Mutations in a nanobody designed against a phage XkdN-like protein

The target is a phage XkdN-like protein from the Terrabacteria group.

Target sequence: MNKEQQKRLTLADVVAKKQAREKDAKKTQELNIGSYDMYILVKKLDDELFSYLNEKYKDDEMGMINRIVYECVVDPKLKDEKTQETLGITCEPSQIINETVKAVFPSVKERGGIATEILNLSDLAKGGVSVVQHIKN

Starting nanobody, numbered sequentially along the chain: QVQLQESGGGLVQAGGSLRLSCAASGTNIITFNVGWYRQAPGKERELVAGITWRGRTNYADSVKSRFTISRDNAKNTVYLQMNSLKPEDTAVYYCAARPFYKTEMDYWGQGTQVTVSS

Structure prediction before any mutation:
């Protein structure tokens, strides 16, 4: 049997793949943060969330970067109210995300680097679709 | 580690068209701002067209309306469609990329020659 031959997708294949994706989506990645000489934990950015944020921040590049960091850094817990209180976040509600992320990662290079690794981890460019060509000589 | 490979250059008559490709390897281009630069003999390298990681484009005045930059993140590739070519467009064309949070290009291709004959 030719193992290289493309097969039709079955429901069993869909179920197996879904289970594997769900397990993979829960994985975290350690990132070394040089300014702290410590690591943080990040998770993948969901492709639907990426699409939403790309529109929401269409005119605000740094806001987009900061929001990706805020959503995907698992540890330290940036979204936790006690974390924000400890950091002294006293700004308007609309600025909490930016001020929290800047308080923990004040360098633009740091935030950019963290967002880059999150985006690379997230496989946002995968999933092409094309027409199957069955042309025979 | 990160490599950019240009292709699609060649000899073409004035008024003709070429499509340049910049294929990236060793990284996912989705997080990069990419630019096409050109350098003619005896001249300084100049930016021709740029495209940001979010798809915003910009062009040098000398090529505006004739050249179109585009990106295909699924193919990890950036394109430059060059129409209505003039002898003045003769140059080595370079693809360059920078992470979106940086201002200077980190990676450069080796270049592809475009020659436009009259």

All structures and outcomes are computed, and no statement about binding has been tested by experiment.

The first candidate is W53R+F100I, with the starting design as the reference. In the binder's CDR2, Trp53 hydrogen-bonds to target Glu61 and packs against it and Leu119, while in CDR3, Phe100 rests on target Ile65 and Gly112. The pair is predicted to be damaging, and no reliable binding pose emerges. Losing aromatic rings from a largely nonpolar helical surface is a plausible cause, although the two effects cannot be separated.

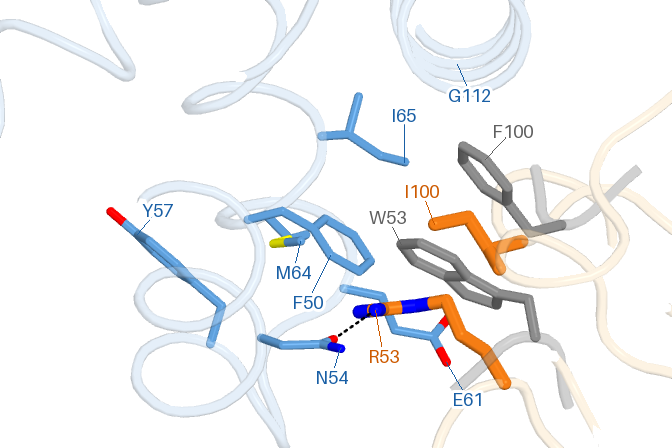
W53R+F100I near target Glu61, Ile65 and Gly112, with old side chains in gray, new ones in orange and target residues in blue. Here and below, any dashes link polar atoms that lie close in one sampled model; the discussion ignores those that don't recur across predictions.

I30P replaces a CDR1 isoleucine that lies against target Leu124. The prediction is that it is damaging. The binder's placement becomes uncertain, perhaps because proline both shortens the hydrophobic side chain and restricts the loop's backbone.

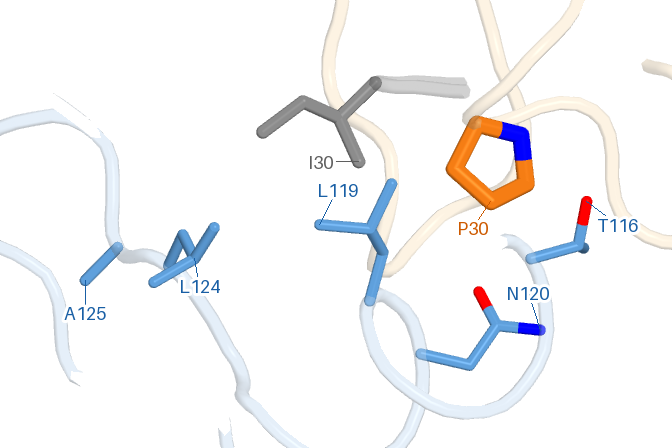
I30P near target Leu119, Asn120 and Leu124.

F100Y adds a hydroxyl to the binder ring that meets target Ile65 and Gly112. It is predicted to be tolerated and is not kept. Retaining the ring may explain the neutral result, but the pose is too uncertain to assign contacts to the tyrosine.

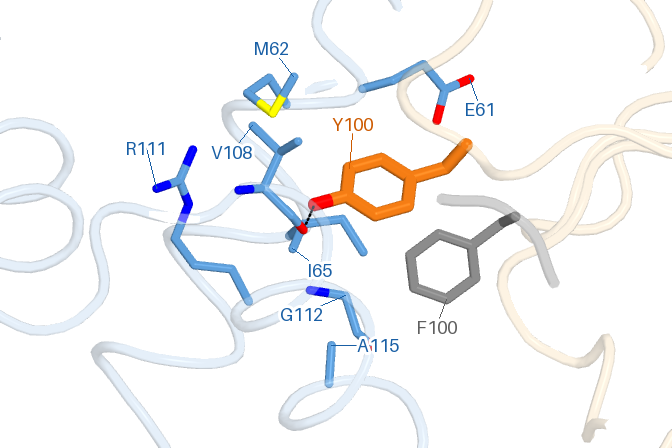
F100Y near target Ile65, Val108 and Gly112.

R56Y removes a CDR2 arginine that hydrogen-bonds to the backbone of target Lys58 and forms a salt bridge with Asp59. This too is predicted to be tolerated, leaving the reference unchanged. The tyrosine only grazes target Asn54 and Lys58, and other contacts shift. Binder Ile30 moves from target Leu124 to Leu119, binder Thr31 trades target Leu119 for a hydrogen bond to Thr116, and binder Trp53 gains target Ile65. Binder Arg54 loses its salt bridge to target Glu61. These gains and losses may roughly cancel.

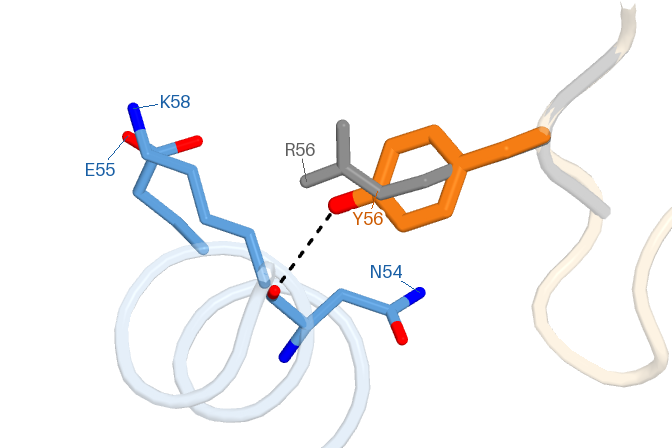
R56Y near target Asn54 and Lys58, with the old binder laid onto the new pose.

R54K alters a heavily engaged CDR2 residue. Binder Arg54 hydrogen-bonds to the side chain of target Asn54 and the backbones of Asn54 and Tyr57, pairs with Glu61 and packs against Met64. Lysine is predicted to be damaging here, and the complex lacks a dependable pose. Positive charge alone appears insufficient, probably because a single amine cannot reproduce the spread of hydrogen bonds that arginine's flat guanidinium group offers.

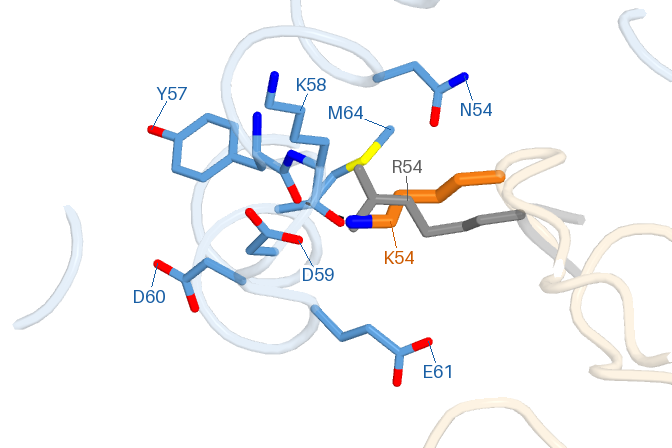
R54K near target Asn54, Tyr57, Glu61 and Met64.

N28R lengthens a CDR1 residue that makes only glancing contact with target Asn120 and Ala125. The mutation is predicted to be advantageous, and this candidate becomes the reference. Arg28 packs against target Asn120, suggesting that the longer side chain reaches a surface that asparagine hardly uses. It forms no salt bridge, so the contacts point to reach more than to charge pairing.

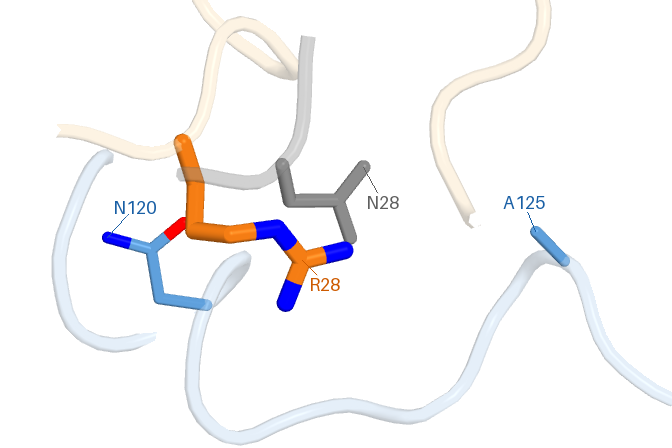
N28R near target Asn120 and Ala125.

R56W acts on binder Arg56, which in this reference packs against target Lys58 and hydrogen-bonds to its backbone. The exchange is predicted to be tolerated and is not adopted. Tryptophan keeps the packing without the hydrogen bond. Together with the tyrosine result, this suggests that the position does not depend on a positive charge.

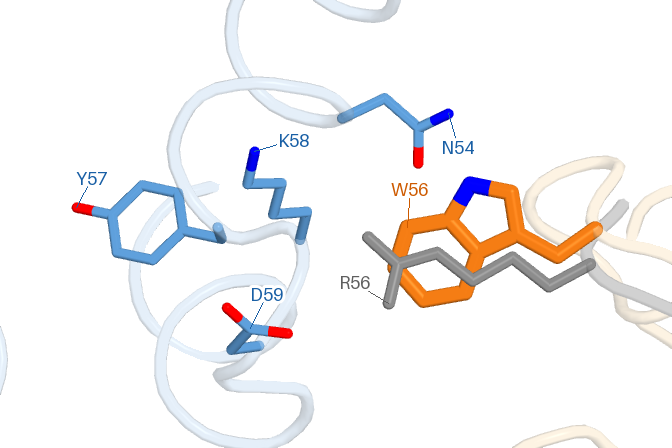
R56W near target Tyr57, Lys58 and Asp59.

R54H returns to the binder arginine that engages target Asn54, Tyr57, Glu61 and Met64. Histidine is predicted to be severely damaging, with no well-defined pose. Being shorter and mostly uncharged, it probably supplies neither the hydrogen-bond network nor the salt bridge, which would explain a larger penalty than that of lysine.

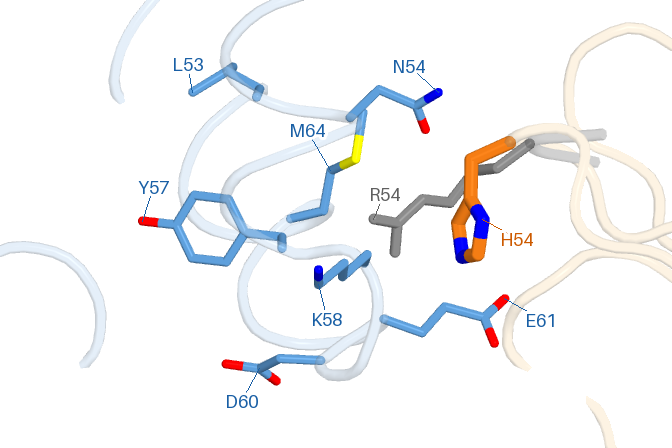
R54H near target Asn54, Tyr57, Glu61 and Met64.

P99Y changes a CDR3 proline that has no consistent contact with the target. It is predicted to be advantageous and joins N28R in the reference. Tyr99 lies against target Thr116, so the gain may come from covering more of that helix. Removing proline could also let the loop settle differently.

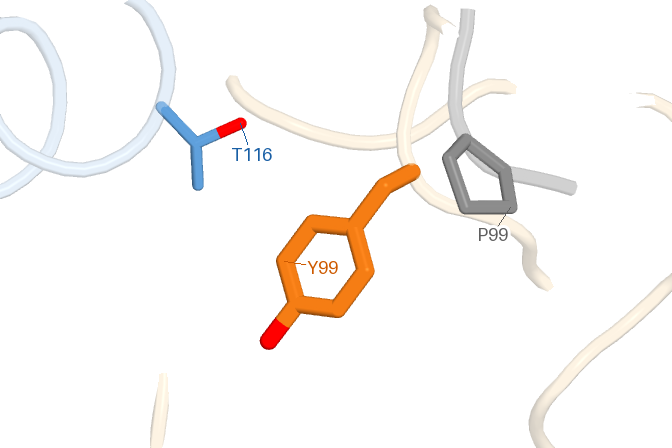
P99Y near target Thr116.

T31V+Y99P replaces binder Thr31, which packs against target Thr116 and Leu119, and reverts binder Tyr99, which also touches Thr116. The combination is predicted to be tolerated, and the reference stands. Valine, close to threonine in shape, keeps the same partners, while proline again makes no lasting contact. Binder Trp53 gains target Ile65, binder Arg54 adds a backbone hydrogen bond to target Asn54, and framework Asn73 reaches target Ala125. However, binder Arg56 loses its salt bridge to target Asp59, and binder Tyr101 leaves target Lys109 and Gly113. Valine may offset the loss of tyrosine, but it is not tested alone.

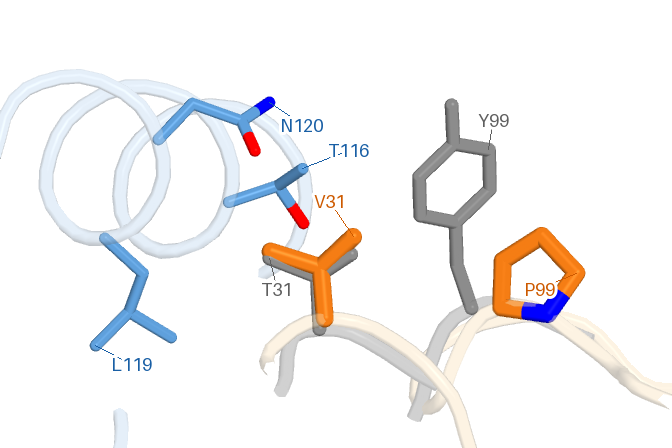
T31V+Y99P near target Thr116, Leu119 and Asn120.

R28L+Y101L puts leucine in place of binder Arg28, which contacts target Asn120, and binder Tyr101, which covers target Lys109, Gly112 and Gly113. The predicted effect is severely damaging, and the binder finds no convincing placement. Glycines leave a flat patch on a helix that suits an aromatic ring, and branched leucine may cover it poorly. The loss of Arg28 may also contribute.

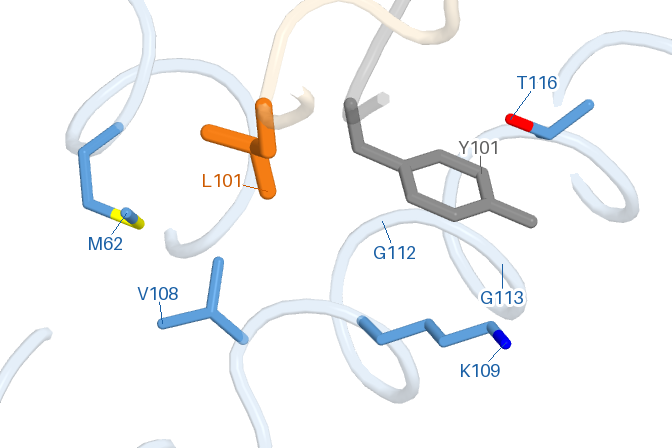
Y101L near target Lys109, Gly112 and Gly113.

T31Y enlarges the CDR1 threonine that sits against target Thr116 and Leu119. This mutation is predicted to be severely damaging. No trustworthy pose is available to show why, but the earlier accommodation of valine suggests a tight space that accepts a small branched side chain and excludes a large ring.

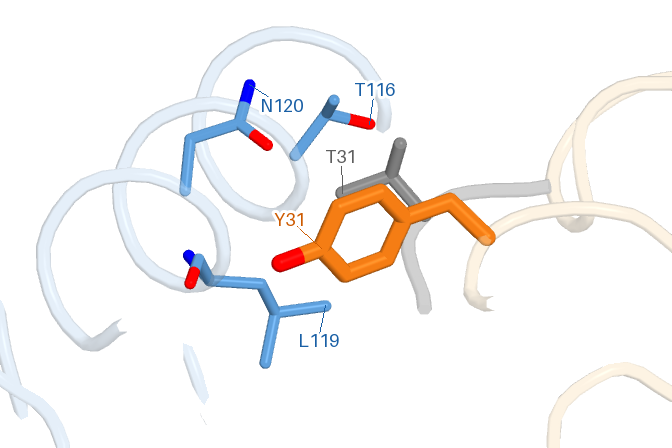
T31Y near target Thr116, Leu119 and Asn120.

R28L+Y99W changes the binder residues that contact target Asn120 and Thr116, respectively. Together the mutations are predicted to be damaging. Leu28 and Trp99 keep those partners and binder Phe100 gains target Gly112, but binder Trp53 loses target Phe50 and binder Arg54 loses its salt bridge to target Glu61. The cost may therefore arise indirectly, in CDR2. The penalty is milder than for R28L+Y101L, which hints that Tyr101 matters, although neither candidate isolates a mutation.

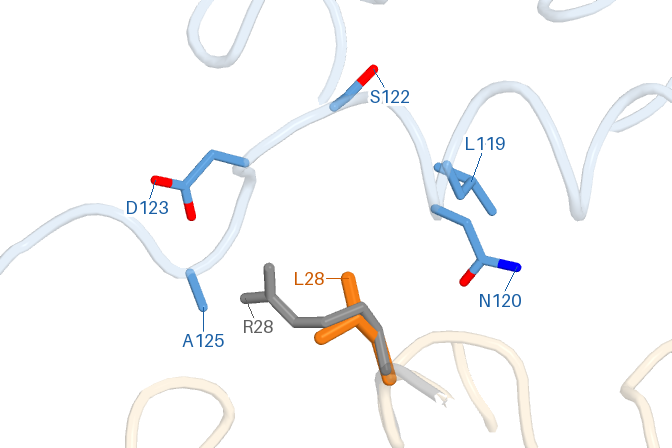
R28L near target Leu119, Asn120 and Ala125.

F32L+R56W combines a mutation at CDR1 Phe32, which has no persistent target contact, with one at binder Arg56, here bonded to the backbone of target Lys58 and paired with Asp59. This candidate is predicted to be strongly advantageous and becomes the reference. Leu32 also stays off the target, and Trp56 packs against target Lys58. Binder Thr27 gains a hydrogen bond to target Asn120, binder Arg54 a backbone hydrogen bond to target Asn54, and binder Asn73 a contact with target Ala125. The mutated residues' own contacts do not explain so large a gain. Because R56W alone is neutral on an earlier reference, Leu32 may help by reshaping CDR1, but the credit belongs to the pair.

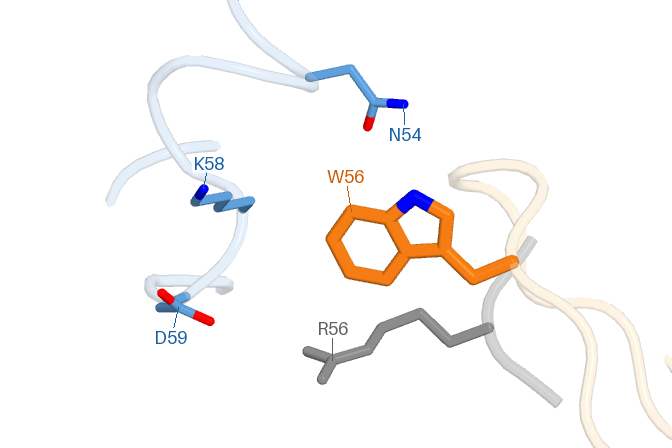
R56W near target Asn54, Lys58 and Asp59.

K102E reverses the charge of a CDR3 lysine that has no regular partner on the target. It is predicted to be tolerated and is not carried forward. Glutamate only brushes target Lys109, so the opposite charges seem too loosely associated to matter.

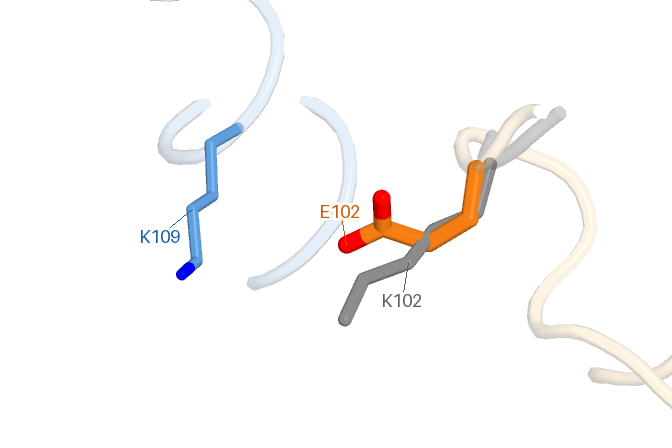
K102E near target Lys109.

The best design overall carries N28R+F32L+R56W+P99Y. Its modelled interface is of high confidence and is predicted to be much better than that of the starting design.

Final sequence: QVQLQESGGGLVQAGGSLRLSCAASGTRIITLNVGWYRQAPGKERELVAGITWRGWTNYADSVKSRFTISRDNAKNTVYLQMNSLKPEDTAVYYCAARYFYKTEMDYWGQGTQVTVSS

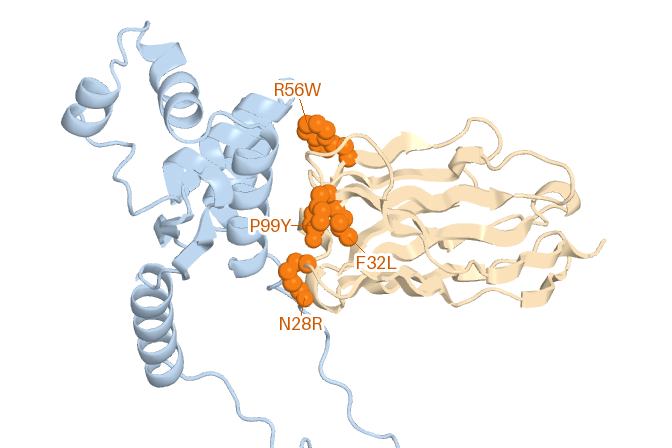
The final complex, with the target in pale blue, the binder in pale orange and side chains that differ from the start as orange spheres.

The predictions favor a binder that lays aromatic rings on the target's helices beside a precisely placed arginine. Binder Arg54 supplies the hydrogen bonds and charge suited to target Asn54, Tyr57 and Glu61, and neither lysine nor histidine substitutes for it. Binder Trp53 covers target Phe50, Met64, Ile65, Ile68 and Leu119 while hydrogen-bonding to Glu61. In CDR3, Tyr99 meets target Thr116, Phe100 spans target Ile65, Ala115, Thr116 and Leu119, and Tyr101 covers the glycine patch beside target Lys109. Nonaromatic replacements at binder positions 53, 100 and 101 are disfavored, though the evidence comes only from paired mutations.

In CDR1, the predictions favor a long arginine at position 28 against target Asn120 and a small branched residue at 31, and disfavor proline at 30 and tyrosine at 31. Binder positions 56 and 102 are more permissive, and neither appears to need a positive charge. Trp56 is favored together with Leu32, a pairing that suggests residues outside the contact surface can influence how well the loops fit this target.